# Substitutions in a minibinder against L-dopachrome isomerase

The site on L-dopachrome isomerase from Polyporales posed a mixed chemical problem: a binder had to cover exposed aliphatic and aromatic side chains while accommodating the charged groups beside them. The reported structures and binding effects, however plausible, were computed rather than measured.

Target sequence: MPSLELITNVKLDDPKAFVVEFSGFSAELLKKPLQYICVSYTYNENLAWNATFDPAFLLHITSLDNLNPETNIVYSEKIFEFVEAKLQIPGHRGYISFSDPGRENLGHAKTTFASILASLK

Starting 93-residue minibinder: VSHYSGLSDPEMEKEYQKLLNDPDMRDVMIMAAANMAYNYGGLEKLAKAMKDLKFRREFFEIMVKHMPNILDPKTQEEVIKEAGEAFQRWLNQ

A model of the two together, with the target as the first chain:
């Protein structure tokens, strides 16, 4: 159920190849099957960090049931390492937000994850 | 091979509820259910299948079979596939 929405001022020659690679990395990191990973890459030349346009990023992660203070430290470390290695973005020039909206607030398959869980009870 | 083999219906149901209270197992159960609802019979038919004790036991047994490795994404993919196949069989009877 994880979605990862990346906005960066780093333009990629092959964004689809990057998105496929980031999806595989995210499935391993978040311990979720690849078929439930959704990744978006957006190039925004107007993204600034410290009012400068050197390489930077924003990342929003939505996920159910696997976000907590301890795991989020590990996710942050590994993602910043990945982003630095792949996009050449220094490890301090970005923010990652983690959001667990709750199952009633995440739609999938024309329903919600809360309704899907209710069918198992 | 498993402490879950040969459970009576009440014993199976008690263990089933323990799975729903385990965040890691519950997550995989939800993903399997989402796949069954979207790709096969829809949420209404899935809810009916889950009230059929024969199917409910089959689903429970799939989950406990994979429990030792449930945090492995490849194992999760296998569970989702096996549960979908079991539901497809239930739909076709």
């Amino acid at each position: 159920m994880p979605s990862l929405e990346l906005i960066t001022n780093v333009k990629l020659d092959d964004p689809k190849a990057f998105v496929v690679e980031f999806s595989g990395f995210s499935a391993e990191l978040l311990k979720k099957p690849l078929q439930y990973i959704c990744v978006s890459y957006t190039y925004n030349e107007n993204l600034a960090w410290n009012a400068t346009f050197d390489p930077a990023f924003l990342l929003h992660i939505t996920s159910l049931d696997n976000l907590n203070p301890e795991t989020n430290i590990v996710y942050s470390e590994k993602i910043f390492e990945f982003v630095e290695a792949k996009l050449q973005i220094p490890g301090h020039r970005g923010y990652i937000s983690f959001s667990d909206p709750g199952r009633e607030n995440l739609g999938h398959a024309k329903t919600t994850f809360a309704s899907i869980l209710a069918s198992l009870k | 091979v498993s402490h879950y083999s040969g459970l009576s219906d009440p014993e199976m149901e008690k263990e089933y509820q323990k799975l729903l209270n385990d965040p890691d197992m519950r997550d995989v159960m939800i993903m399997a259910a989402a796949n069954m609802a979207y790709n096969y019979g829809g949420l209404e038919k899935l809810a009916k299948a889950m009230k059929d004790l024969k199917f409910r036991r089959e689903f429970f047994e799939i989950m406990v079979k994979h429990m030792p490795n449930i945090l492995d994404p490849k194992t999760q993919e296998e569970v989702i596939k096996e549960a979908g196949e079991a539901f497809q069989r239930w739909l076709n009877q």

Each mutant carried substitutions in the binder and was compared with the template, the best design up to that point.

1. N35L replaced a helix 2 asparagine whose backbone hydrogen-bonded to target Tyr36. The mutant ranked higher and became the template. Leu35 only grazed target Gln35, but binder Arg26 gained a salt bridge to target Asp65, so any benefit may have been indirect.

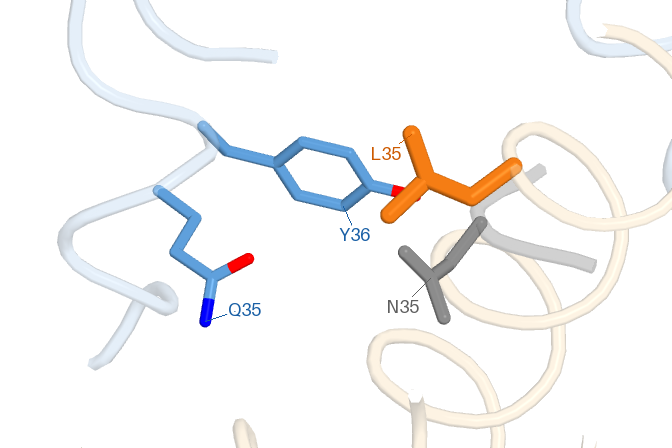
N35L beside target Gln35 and Tyr36, with the old side chain gray, the new one orange and target residues blue. Here and below, any dashes link polar atoms that lie close in one sampled model; only those that persist from model to model count as bonds in the text.

2. A33L enlarged a helix 2 alanine that rested against target Leu120. A large predicted loss followed. Leu33 reached target Ser119 and Leu120, while binder Leu43 and Ala47 lost contact with that serine. The added bulk probably wedged helix 3 away.

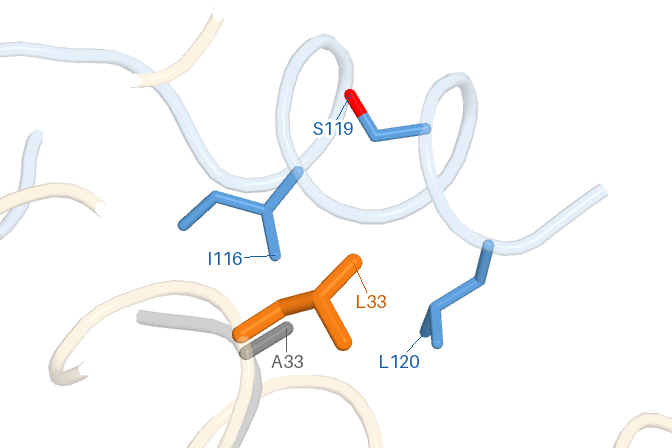
A33L with target Ile116, Ser119 and Leu120.

3. D27Q neutralized a helix 2 aspartate that touched target Met1 and Pro33, paired with Lys32 and lay near Asp65. It ranked lower. Gln27 hydrogen-bonded to target Lys32, apparently a poor exchange for the salt bridge, even with the repulsion between acids removed.

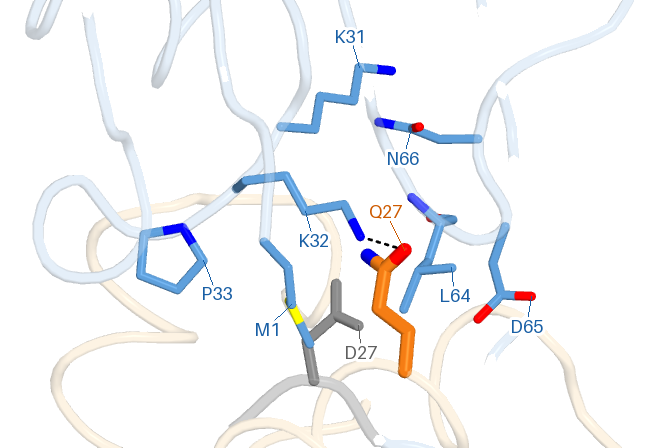
D27Q with target Met1, Lys32, Pro33 and Asp65.

4. A37V, Y38A and L46V came together. In helix 2, Ala37 had no stable contact and Tyr38 lay against target Ala109; Leu46 in helix 3 brushed target Ser119. A predicted gain made this the template. Val37 lightly touched target Ala109, Thr111 and Ile116, perhaps filling a gap, while Ala38 and Val46 made only glancing contacts. This mutant alone could not apportion the credit.

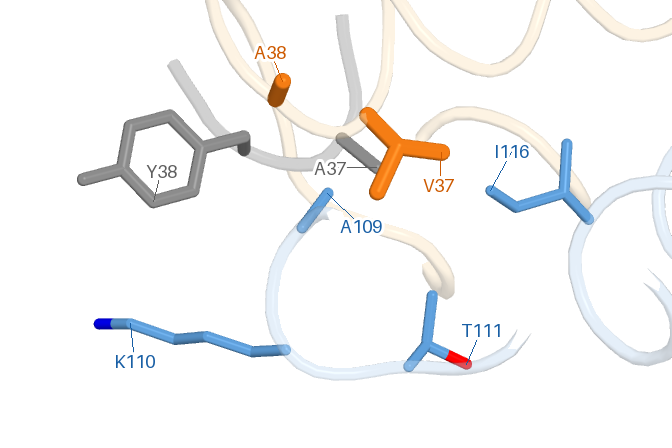
Y38A and A37V with target Ala109, Thr111 and Ile116.

5. V1N changed the binder's first residue, which had no lasting target contact. The ranking was essentially unchanged, and the template stayed. Asn1 also found no partner, suggesting that this terminus mattered little.

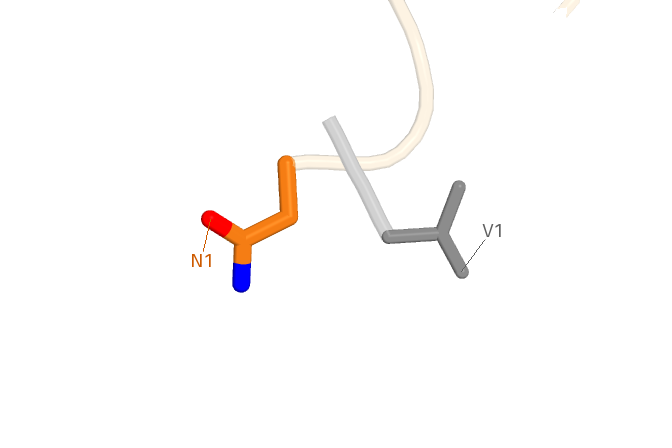
V1N, with no target residue close enough to draw.

6. L35N restored asparagine where the leucine backbone now hydrogen-bonded to target Tyr36. The mutant ranked about level, so Leu35 was retained. Asn35 made the same bond, which needed no particular side chain. Leucine's earlier advantage apparently depended on the surrounding sequence.

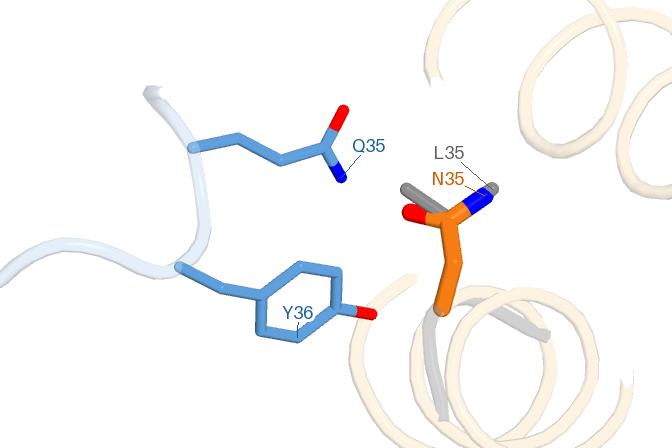
L35N beside target Gln35 and Tyr36.

7. R26L, M29I and R56D altered helices 2 and 4. Arg26 had lain on target Leu117 near Arg103, Met29 had grazed target Leu120, and Arg56 had hydrogen-bonded to the target backbone at Leu120 and Lys121. The combination ranked far lower. Ile29 pressed against target Leu120, but Leu26 made only faint contacts, Asp56 disengaged, and binder Tyr16 lost its hydrogen bond. A loosened hold on the target's C-terminal end was a plausible cause.

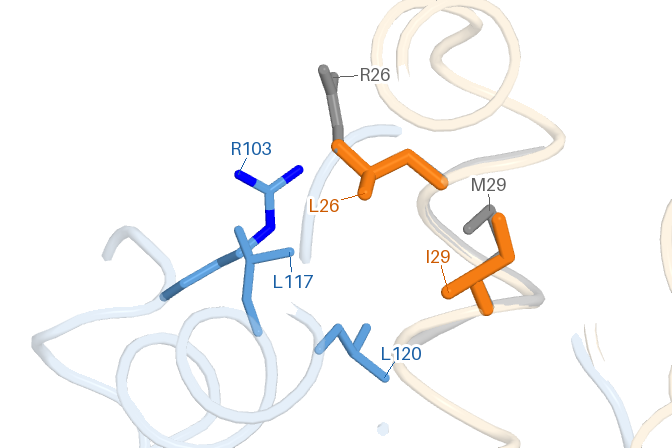
R26L and M29I with target Arg103, Leu117 and Leu120.

8. I30Y replaced a helix 2 isoleucine seated against target Arg103, Phe113 and Leu117. The predicted loss was large. Tyr30 touched more of the target, including Met1 and Tyr36, and hydrogen-bonded to its Arg103, yet binder Arg26 and Met31 lost packing contacts. The ring may have crowded its neighbors.

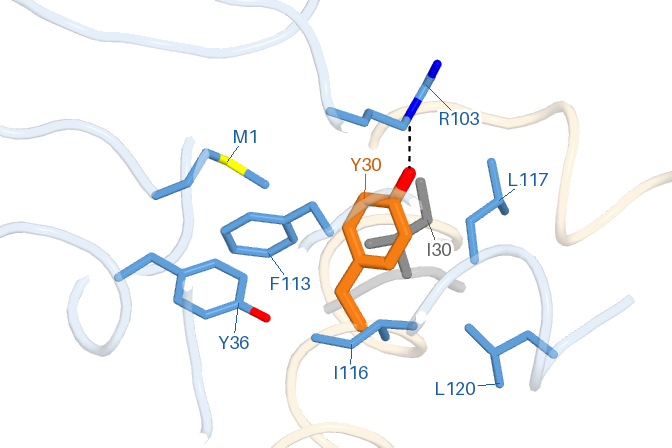
I30Y among target Met1, Tyr36, Arg103, Phe113 and Leu117.

9. A38G removed a helix 2 methyl group that skimmed target Ala109. Neither a gain nor a loss was predicted, and alanine stayed. Gly38 kept the light contact, so the methyl probably contributed little.

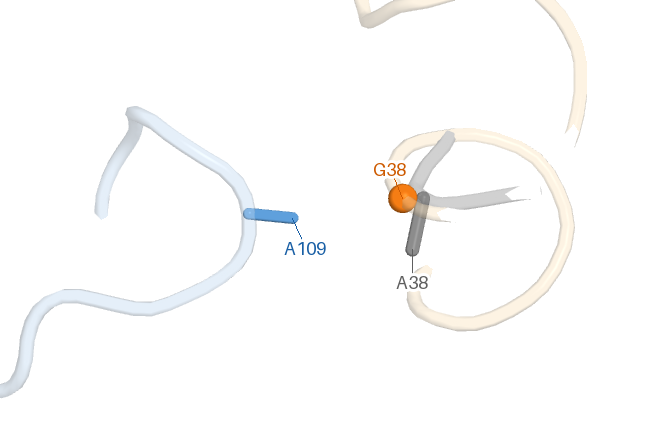
A38G beside target Ala109.

10. M29E, I30V and A33E all fell in helix 2, where Met29 grazed target Leu120, Ala33 rested on it, and Ile30 met target Arg103, Phe113 and Leu117. This mutant ranked far lower. It could not be placed reliably on the target, leaving its contacts unknown. Introducing acids against a nonpolar patch was a possible cause, though the smaller valine could also have contributed.

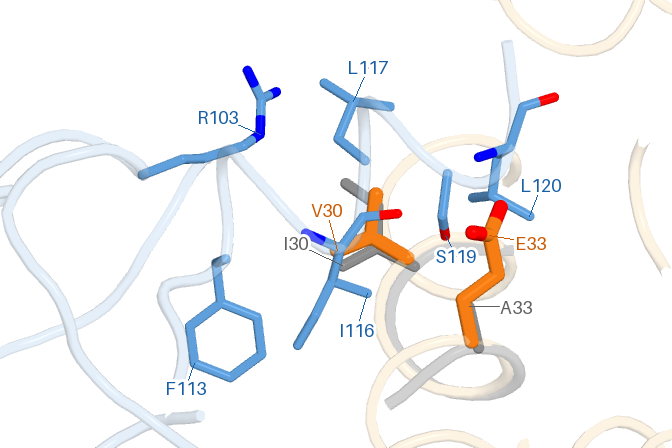
I30V and A33E laid onto the template's pose, with target Phe113, Leu117 and Leu120.

11. Y40G removed a loop tyrosine that had no persistent target contact. It ranked higher and was carried forward. Gly40 likewise stayed clear of the target, but binder Leu43 gained packing against target Thr111. Glycine's backbone freedom may have helped helix 3 settle.

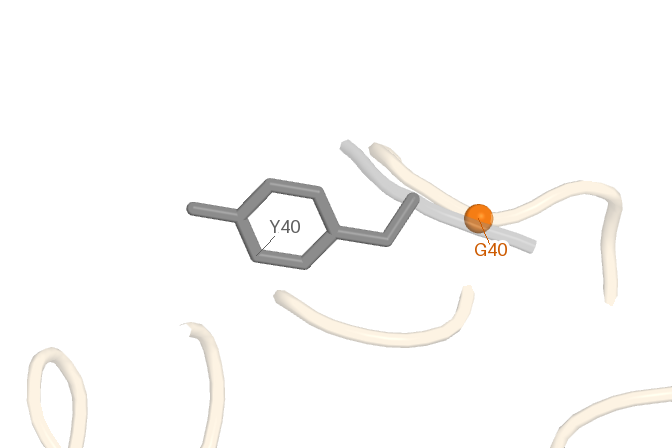
Y40G, with no target residue near enough to show.

12. R56K exchanged the helix 4 arginine that hydrogen-bonded to the backbone of target Leu120. The ranking hardly moved, and arginine was kept. Lys56 made no stable contact, suggesting that this bond was dispensable, at least with the positive charge preserved.

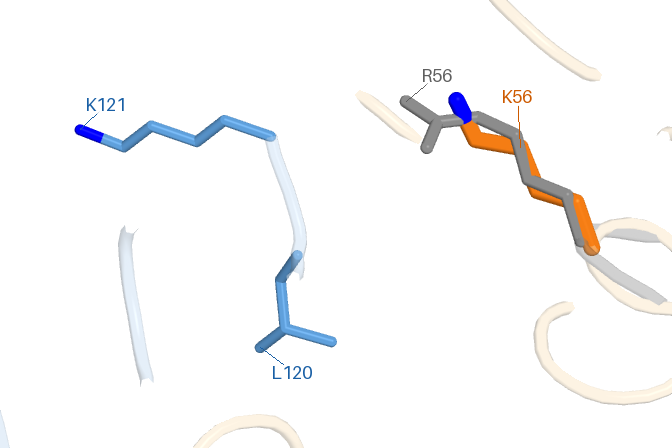
R56K near target Leu120 and Lys121.

13. L20F, M31W and Q76W put aromatic rings into helices 1, 2 and 5. Leu20 had touched target Leu120 and Lys121; Met31 had met target Met1, Pro33 and Tyr36; Gln76 had engaged target Pro33 and the Lys31 backbone. The result was a large predicted loss. All three rings found contacts, but the hydrogen bonds from binder positions 31 and 76 disappeared. Excess bulk was a likely cause, though no single substitution could be blamed.

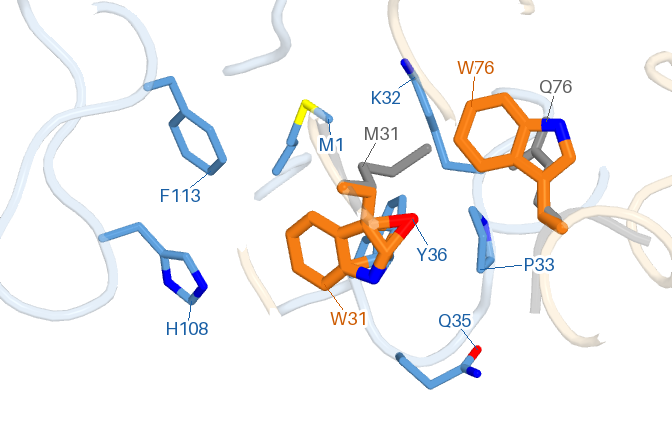
M31W and Q76W with target Met1, Lys32, Pro33 and Tyr36.

14. Y16L, I30F and E77G were combined. Tyr16 in helix 1 and Glu77 in helix 5 had hydrogen-bonded to the target backbone at Leu120 and Leu34, respectively, while Ile30 lay against target Arg103, Phe113 and Leu117. The mutant ranked far lower. Both bonds vanished, and Phe30 spread toward target Met1 and Tyr36, as tyrosine had. Missing bonds, crowding or both could have been responsible.

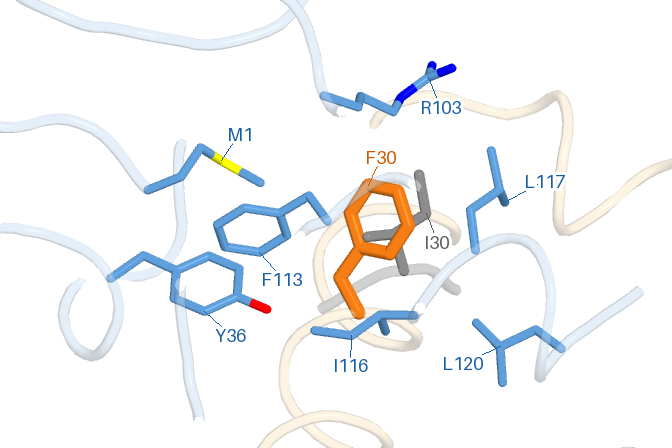
I30F among target Met1, Tyr36, Phe113 and Leu117.

15. M29E, M50A and E77I replaced two methionines bordering target Leu120 and the glutamate that engaged target Pro33 and Leu34. A large loss was predicted. Glu29 and Ala50 still touched target Leu120, and Ile77 kept the proline contact without the hydrogen bond. That missing bond, thinner packing from helix 3 or the new acid may each have mattered.

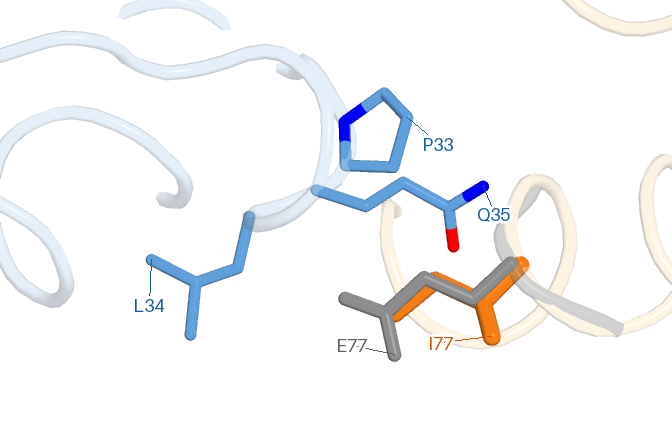
E77I with target Pro33, Leu34 and Gln35.

16. V37A trimmed the helix 2 valine that brushed target Ala109, Thr111 and Ile116. It ranked lower, so valine stayed. Ala37 made no lasting contact, suggesting that these light touches were useful and that Val37 had contributed to mutant 4.

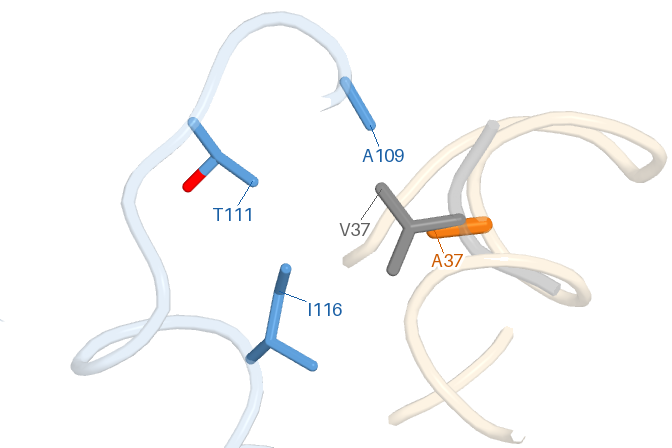
V37A with target Ala109, Thr111 and Ile116.

The best design overall was mutant 11, carrying N35L, A37V, Y38A, Y40G and L46V. It ranked far higher than the start, and its interface was confidently predicted.

Final sequence: VSHYSGLSDPEMEKEYQKLLNDPDMRDVMIMAAALMVANGGGLEKVAKAMKDLKFRREFFEIMVKHMPNILDPKTQEEVIKEAGEAFQRWLNQ

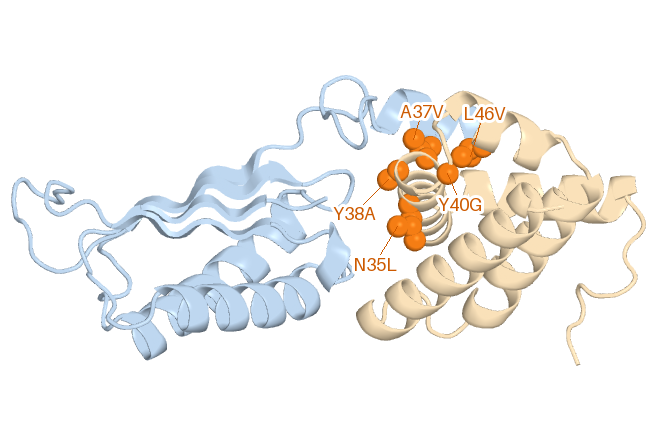
The final complex, with the target pale blue, the binder pale orange and side chains that differ from the start as orange spheres.

Against this target, the predictions favored a closely fitted nonpolar face on binder helix 2: Ile30 against target Phe113 and Leu117, Met31 and Ala34 against target Tyr36, a small Ala33 beside target Leu120, and Val37 reaching toward target Ile116. Binder Leu20, Met50 and Phe59 further enclosed target Leu120, although none was varied alone.

Around that face, they favored an acid at binder position 27 for target Lys32 and glycine in the loop at 40. Binder Tyr16, Gln76 and Glu77 supplied hydrogen bonds to the target backbone that seemed worth keeping, though they were changed only in combinations. Binder positions 1, 35, 38 and 56 tolerated some variation. The predictions disfavored extra bulk at 30 or 33, loss of the acid at 27 and, less certainly, new acids beside target Leu120.